The starting design was a 65-residue minibinder against dephospho-CoA kinase from unclassified Candidatus Saccharibacteria. It lay against the target with three strands and its second helix. All structures and binding outcomes described here were computed, and none was measured.

Target sequence: MTRYSNVKLLAFVGLPGSGMSTAANYLRTKHFPSVYFGGVILQAMNEARLEHTAENERTFREQFRQNKGTTGVVDVIIPQIYDLIEAGQHSIVLDGLYSWDEYKALKSEFPQSLTVVALTAPRITRHRRLAIRPSRPLTNAEASQRDWSEIEQLQKGGPIAIADYFLENTGSVEELYENVEQLLDTIKFRL

Starting design: MLVLSFINPDVFYVMVQRGEDMDVKFFDTFEEAKAYYEEVKRRTNIEDNIRSFEIAEAIWERRQR

Structure prediction before any mutation:
């Protein structure tokens, strides 16, 4: 839509342990507005009186896709994006874009505004991060099962493969922040 | 990181993120969300996303007209 031609939507995609939450949280510290895809699921779980555990969220998300369709989360997110735009925001972070069907819906709605950035790292690096993280560490078997489930059940492969930019995240958190800052400059993603 | 934001004009949330630990609470009104947000900010030195708070406030105020 031509009246939204100056709006930029920035999404990070990747497999578990690639740094998506770290990049999104960094942008929150820089005061960018964000839409939280996970919030849609958490709100629905709250209405169903389910405890907010990682396992409940994962299984509920799969059930949510079956019941509301593969674009069910995005159907809630799109009006939220328009609310932010109408409130004068032009650089918006999309936190939690996962599936090919979600990507297609967002790209169809915002064809000129969406930038997708794939965070990549070798599988062994991602699995090591997941094994040593303080909150809910995963064994190698659990991390492998998660990779397969996210590719097969959540269709994560498509958005990663078609991403506009690729950022390798194999170093320190500070190096990731620096690479994110360079990307923001490249795409002119500013408050 | 402390964030007050919205899912739609009738549902607000407050997110408290410390490293990988995240807590999200939902509220039916901006005023309830604001009260919780200010309590967390007063009791901790957590950084907040002021811009997100101001946007949610503006959306709520427009609904009140």
């Amino acid at each position: 839509m031509t009246r939204y031609s100056n709006v930029k939507l920035l999404a990070f995609v990747g497999l578990p342990g690639s740094g998506m939450s770290t990049a999104a949280n960094y942008l929150r510290t820089k005061h960018f507005p964000s839409v939280y895809f996970g919030g849609v699921i958490l709100q629905a779980m709250n209405e169903a009186r389910l405890e907010h555990t990682a396992e409940n969220e994962r299984t509920f998300r799969e059930q949510f896709r079956q019941n509301k369709g593969t674009t069910g989360v995005v159907d809630v997110i799109i009006p939220q994006i328009y609310d932010l735009i109408e409130a004068g925001q032009h650089s918006i972070v999309l936190d939690g874009l996962y599936s090919w069907d979600e990507y297609k819906a967002l790209k169809s709605e915002f064809p000129q505004s969406l930038t997708v950035v794939a965070l990549t790292a070798p599988r062994i690096t991602r699995h090591r991060r997941l094994a040593i993280r303080p909150s809910r560490p995963l064994t190698n078997a659990e991390a492998s099962q998660r990779d397969w489930s996210e590719i097969e059940q959540l269709q994560k492969g498509g958005p990663i493969a078609i991403a506009d930019y690729f950022l390798e995240n194999t170093g320190s958190v500070e190096e990731l922040y620096e690479n994110v800052e360079q990307l923001l400059d490249t795409i002119k993603f500013r408050l | 990181m402390l964030v007050l934001s919205f899912i739609n004009p009738d549902v607000f949330y407050v997110m408290v993120q410390r490293g990988e630990d995240m807590d999200v609470k939902f509220f039916d009104t901006f005023e309830e969300a604001k009260a919780y947000y200010e309590e967390v900010k007063r009791r901790t030195n957590i950084e907040d996303n002021i811009r997100s708070f101001e946007i949610a406030e503006a959306i709520w105020e427009r609904r009140q007209r």

On the binder's first strand, Phe6 rested against target Gln80, Asp83 and Leu84. The other strands covered target Arg28, Tyr36, Leu42, Gln43 and Asn46, while the second helix met target His31, Asp83, Glu86 and Gln89. Each trial was made from the best design so far, termed the parent, and compared with it.

## Trial 1: Phe6Leu

The Phe6Leu variant showed reduced predicted binding. Phenylalanine had spanned target Gln80, Asp83 and Leu84, whereas leucine only grazed Gln80, and binder Glu20 lost contact with target Arg133. A broad ring probably covers this helical surface better than a smaller, branched side chain.

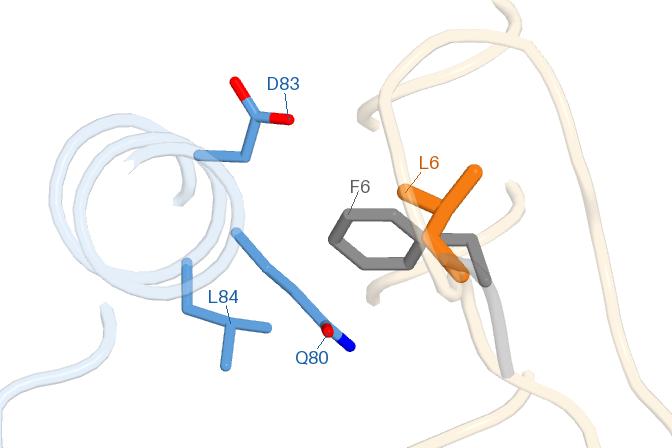
Phe6Leu beside target Gln80, Asp83 and Leu84, with the old side chain in gray, the new one in orange and target residues in blue. These views use one predicted model apiece and draw its polar contacts as dashes; the text counts only contacts that most of the models share.

## Trial 2: Glu20Ala/Phe26Glu/Arg62His

Glu20Ala/Phe26Glu/Arg62His was predicted to be a much worse binder, and could not be placed reliably on the target. In the parent, Glu20 had touched target Arg133, Phe26 had covered target Leu42, Gln43 and Asn46, and Arg62 had hydrogen-bonded to the backbone of target Glu86. Putting a carboxylate against Leu42 was plausibly costly, but the three effects could not be separated.

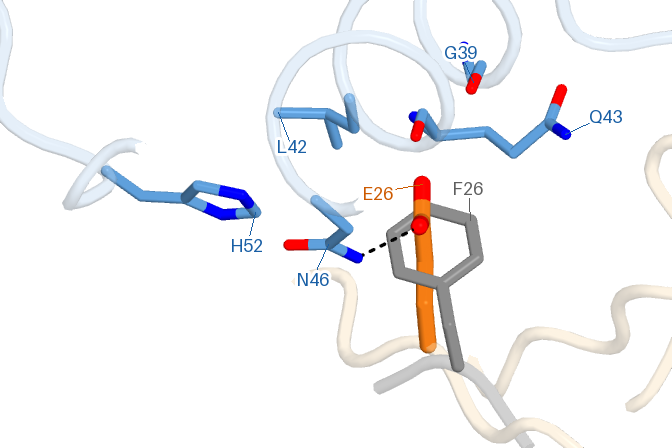
Phe26Glu near target Leu42, Gln43 and Asn46.

## Trial 3: Ser5Gly

Per the model, binding after Ser5Gly moved downward. Serine had only brushed target Ser34, and glycine made no lasting contact. So small a difference does not explain the result, although glycine's flexibility may have loosened the binder's first strand.

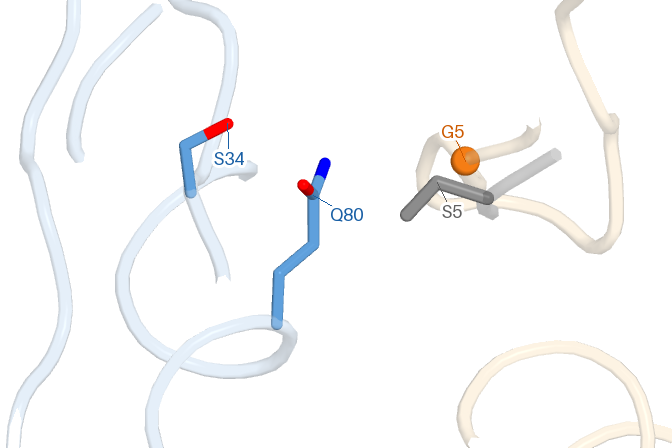
Ser5Gly near target Ser34 and Gln80.

## Trial 4: Tyr13Val

The Tyr13Val variant showed greatly reduced predicted binding. A marginal contact from this second-strand position to target Tyr36 disappeared, as did those of binder Met15 with target Arg28 and binder Glu20 with target Arg133. Binder Arg51 gained a hydrogen bond to the backbone of target His31. The large ring may have supported neighboring side chains, since its direct contact seems too minor to account for the loss.

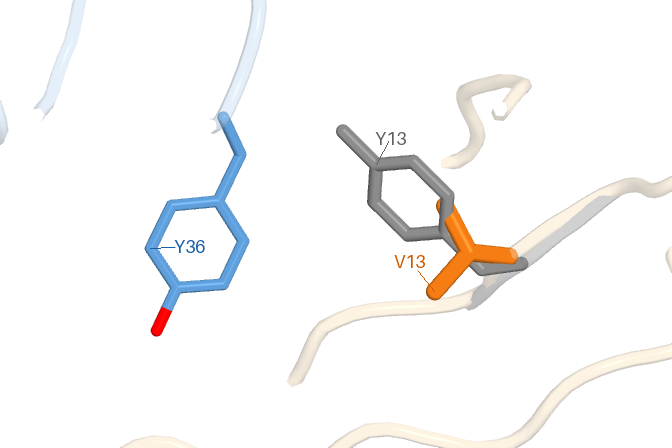
Tyr13Val beside target Tyr36.

## Trial 5: Met22Phe

Met22Phe was predicted to be a worse binder. Both side chains lay against target Tyr36 from the third strand, so the ring added no new partner. Meanwhile, binder Val24 parted from target Leu42, and binder Glu20 from target Arg133. The rigid ring may have fitted less readily than flexible methionine.

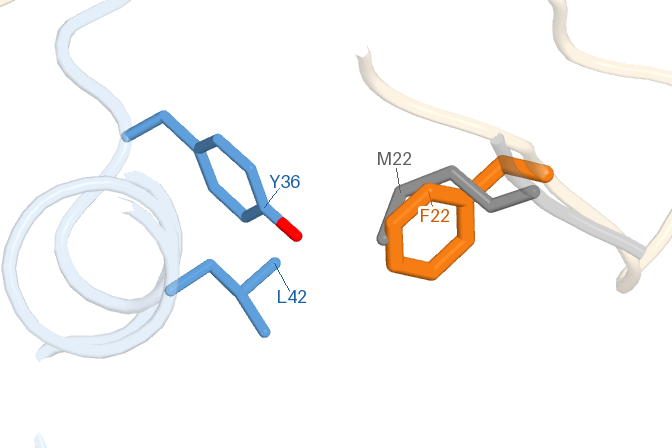
Met22Phe near target Tyr36 and Leu42.

## Trial 6: Phe26His

Modelled binding after Phe26His fell far below that of the parent. Histidine still met target Leu42 and Gln43 but no longer reached Asn46, and binder Glu20 lost contact with target Arg133. This third-strand site appeared to need a large nonpolar face, which the smaller, polar imidazole supplies poorly.

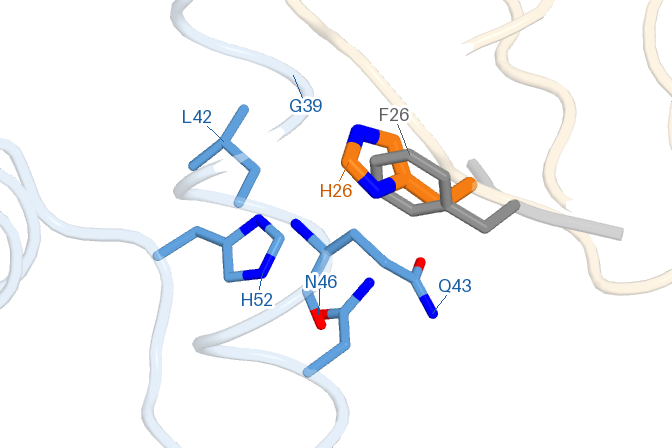
Phe26His against target Leu42, Gln43 and Asn46.

## Trial 7: Met22Arg

The Met22Arg variant showed improved predicted binding and became the parent. Arginine kept methionine's contact with target Tyr36 and added a salt bridge to target Asp95 and a hydrogen bond to target Asn25. The backbone of binder Gly19 also bonded to Asn25, while binder Glu20 lost contact with target Arg133. A long chain with a charged tip can pack on a ring and still reach a carboxylate, which apparently outweighed the nearby positive charge of target Arg28.

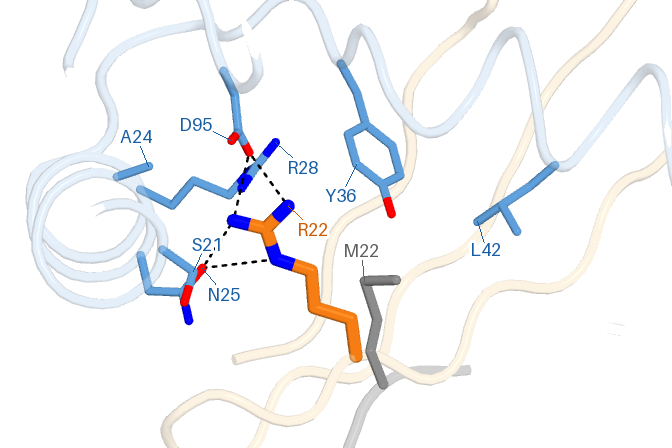
Met22Arg among target Asn25, Arg28, Tyr36 and Asp95.

## Trial 8: Arg22Ala

Arg22Ala was predicted to be a much worse binder. Alanine reached none of target Asn25, Tyr36 or Asp95. Neither removing the like-charge pairing with target Arg28 nor a hydrogen bond gained between binder Arg62 and the backbone of target Glu86 compensated. Together with the methionine and phenylalanine variants, this suggested that the site rewards both reach and a polar, positive tip.

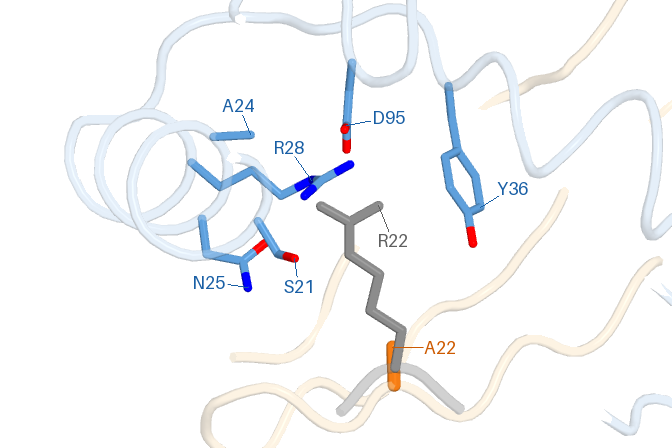
Arg22Ala near target Asn25, Tyr36 and Asp95.

## Trial 9: Met15Glu/Val24Leu/Arg51His

Per the model, binding after Met15Glu/Val24Leu/Arg51His moved upward, and this variant became the parent. Glu15 exchanged methionine's packing against target Arg28 and Tyr36 for a salt bridge with Arg28, possibly offsetting the positive charge near binder Arg22. Leu24, longer than valine, kept target Leu42 and also reached Tyr36. His51 gave up target Leu191, retained the packing with target His31 and the hydrogen bond to target Gln89, and bonded to the His31 backbone.

Elsewhere, binder Ile7 gained contact with target Gln43, and binder Gln17 and Arg62 hydrogen-bonded to target Arg28 and the Glu86 backbone, respectively. Binder Tyr13 lost its packing with target Tyr36, and the Gln17 packing and Gly19 bond to target Asn25 lapsed. No replacement was tested alone, so the gain belonged to the set.

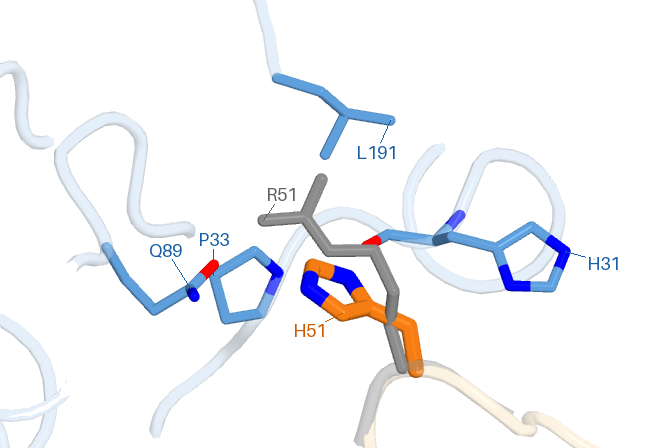
Arg51His near target His31, Gln89 and Leu191.

## Trial 10: Phe53Leu

The Phe53Leu variant showed essentially unchanged predicted binding and was not kept. Neither residue at this second-helix position engaged the target. Binder His51 and Arg62 lost their hydrogen bonds to the target backbone, suggesting that these bonds contributed little.

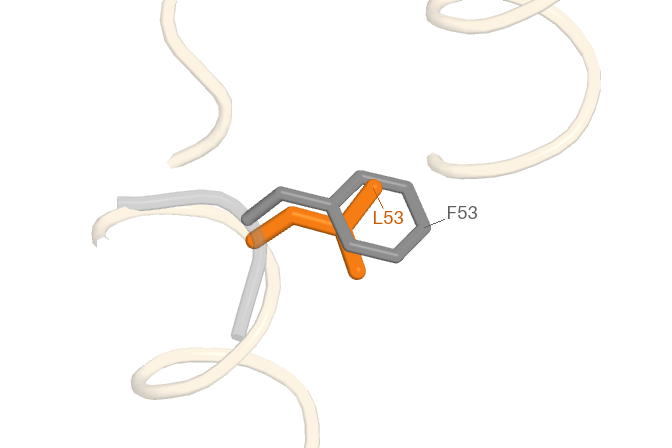
Phe53Leu, with no target residue close enough to be drawn.

## Trial 11: Val11Ile

Val11Ile was probably a neutral change for predicted binding. Both residues lay against target Gln43 from the second strand, and the extra carbon found no new partner. A salt bridge between binder Asp21 and target Arg136 was lost without evident cost.

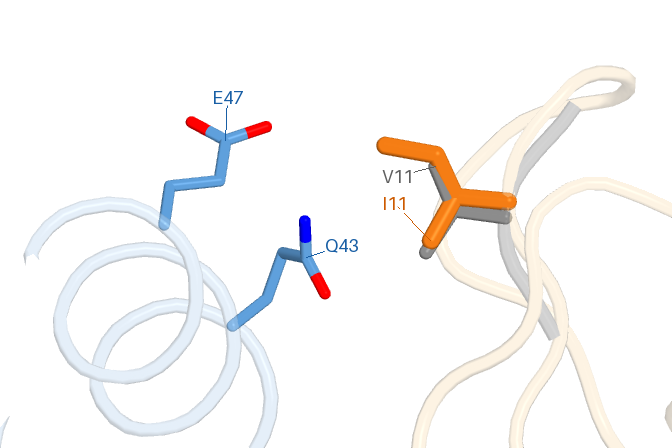
Val11Ile near target Gln43 and Glu47.

## Trial 12: Val11Ile/Glu47Leu/Glu61Asp

Modelled binding after Val11Ile/Glu47Leu/Glu61Asp moved neither up nor down appreciably. Ile11 again matched valine's contact with target Gln43. Binder positions 47, in a loop, and 61, in the second helix, had no persistent target contacts before or after, consistent with their tolerance of change.

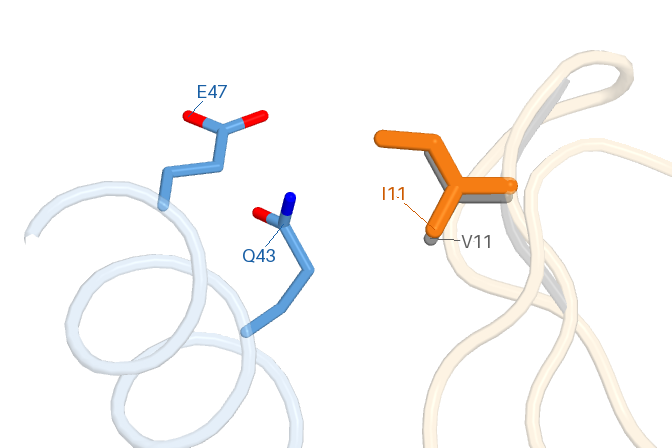
Val11Ile beside target Gln43 and Glu47.

## Trial 13: Ile7Tyr/Glu20His/Arg51-site His51Ser

The Ile7Tyr/Glu20His/His51Ser variant showed about the same predicted binding as the parent. Tyr7 kept the contact with target Gln43 and the backbone hydrogen bond to target Gln80, and traded target Gly39 for Val40 and Val76. His20 lacked glutamate's hydrogen bond to target Ser21 and salt bridge to target Arg133. Ser51 only skimmed target His31 and lost the bond to Gln89. Binder Val11 and Asp21 also parted from target Gln43 and Arg136, respectively. Broader packing by tyrosine may have balanced these losses, or the lost contacts may have mattered little.

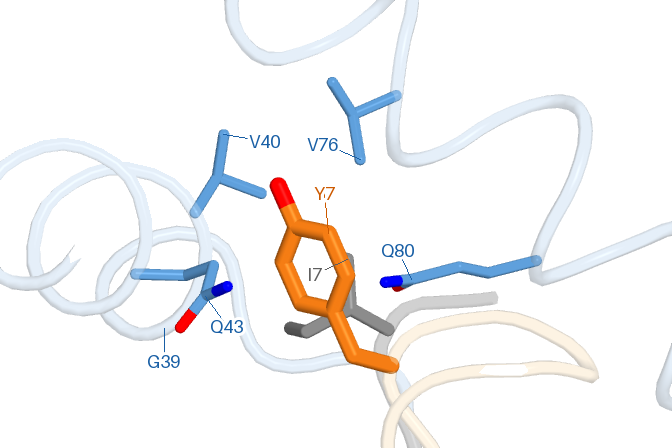
Ile7Tyr among target Gly39, Val40, Gln43, Val76 and Gln80.

## Trial 14: Glu31Asp

Glu31Asp was predicted to be roughly neutral. The replacement shortened a side chain on the binder's first helix while keeping its charge, and neither form engaged the target.

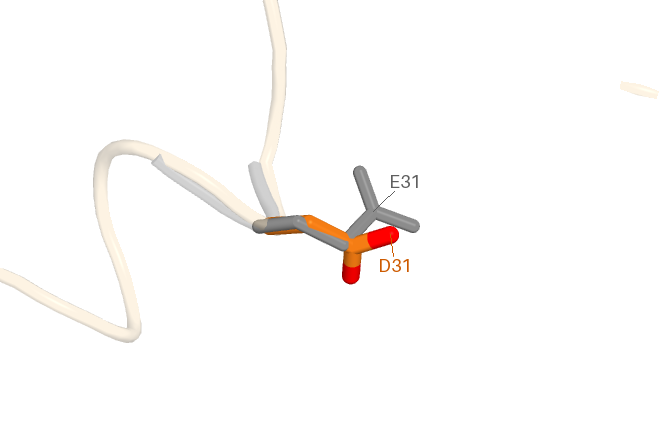
Glu31Asp, with no target residue near enough to be shown.

## Trial 15: Val3Thr

Per the model, binding after Val3Thr stayed about level. Valine had lightly touched target Arg28 from the first strand, and the similarly shaped but polar threonine made no stable contact. The salt bridge from binder Asp21 to target Arg136 again proved dispensable in the prediction.

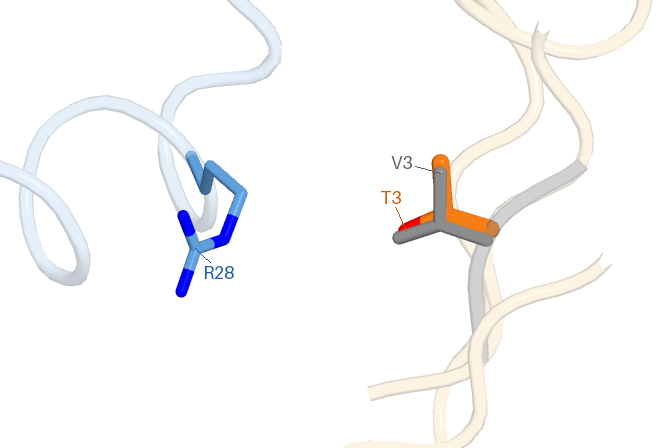
Val3Thr near target Arg28.

## Trial 16: Ile50Arg

The Ile50Arg variant showed essentially unchanged predicted binding. Both side chains only grazed target His31 from the start of the second helix, and the added charge found no partner.

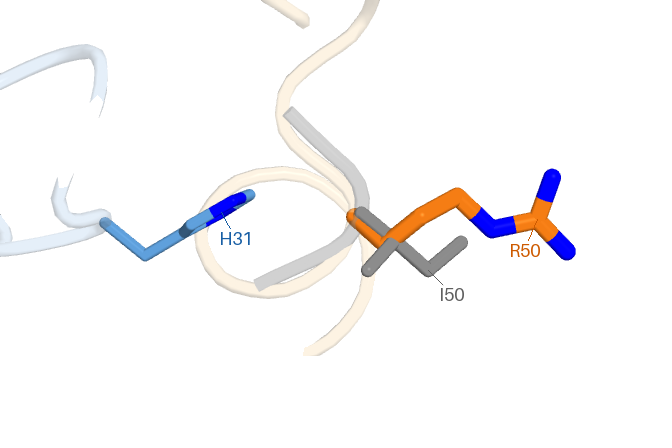
Ile50Arg near target His31.

## Final design and target preferences

The best design came from trial 9 and carried Met15Glu/Met22Arg/Val24Leu/Arg51His. Its interface was modelled with confidence, and it was predicted to bind far better than the starting design.

Final design: MLVLSFINPDVFYVEVQRGEDRDLKFFDTFEEAKAYYEEVKRRTNIEDNIHSFEIAEAIWERRQR

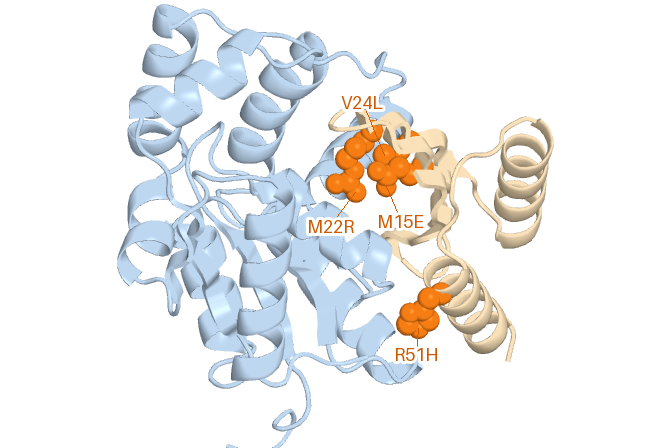
The final complex, with the target in pale blue, the binder in pale orange and the side chains that differ from the start as orange spheres.

The predictions favored an interface carried by the binder's strands. They preferred phenylalanine at position 6, over target Gln80, Asp83 and Leu84, and at position 26, over target Leu42, Gln43 and Asn46. At position 22 they favored arginine, which could lie along target Tyr36 and pair with Asp95. Three further choices were supported only as a group: glutamate at 15 facing target Arg28, leucine at 24 across target Tyr36 and Leu42, and histidine at 51 beside target His31 and Gln89.

The predictions argued against a smaller side chain at binder position 6, a polar one at 26, alanine or phenylalanine at 22, glycine at 5 and valine in place of Tyr13. The replacements tried at binder positions 3, 11, 31, 47, 50, 53 and 61, which added no new target partner, made little difference.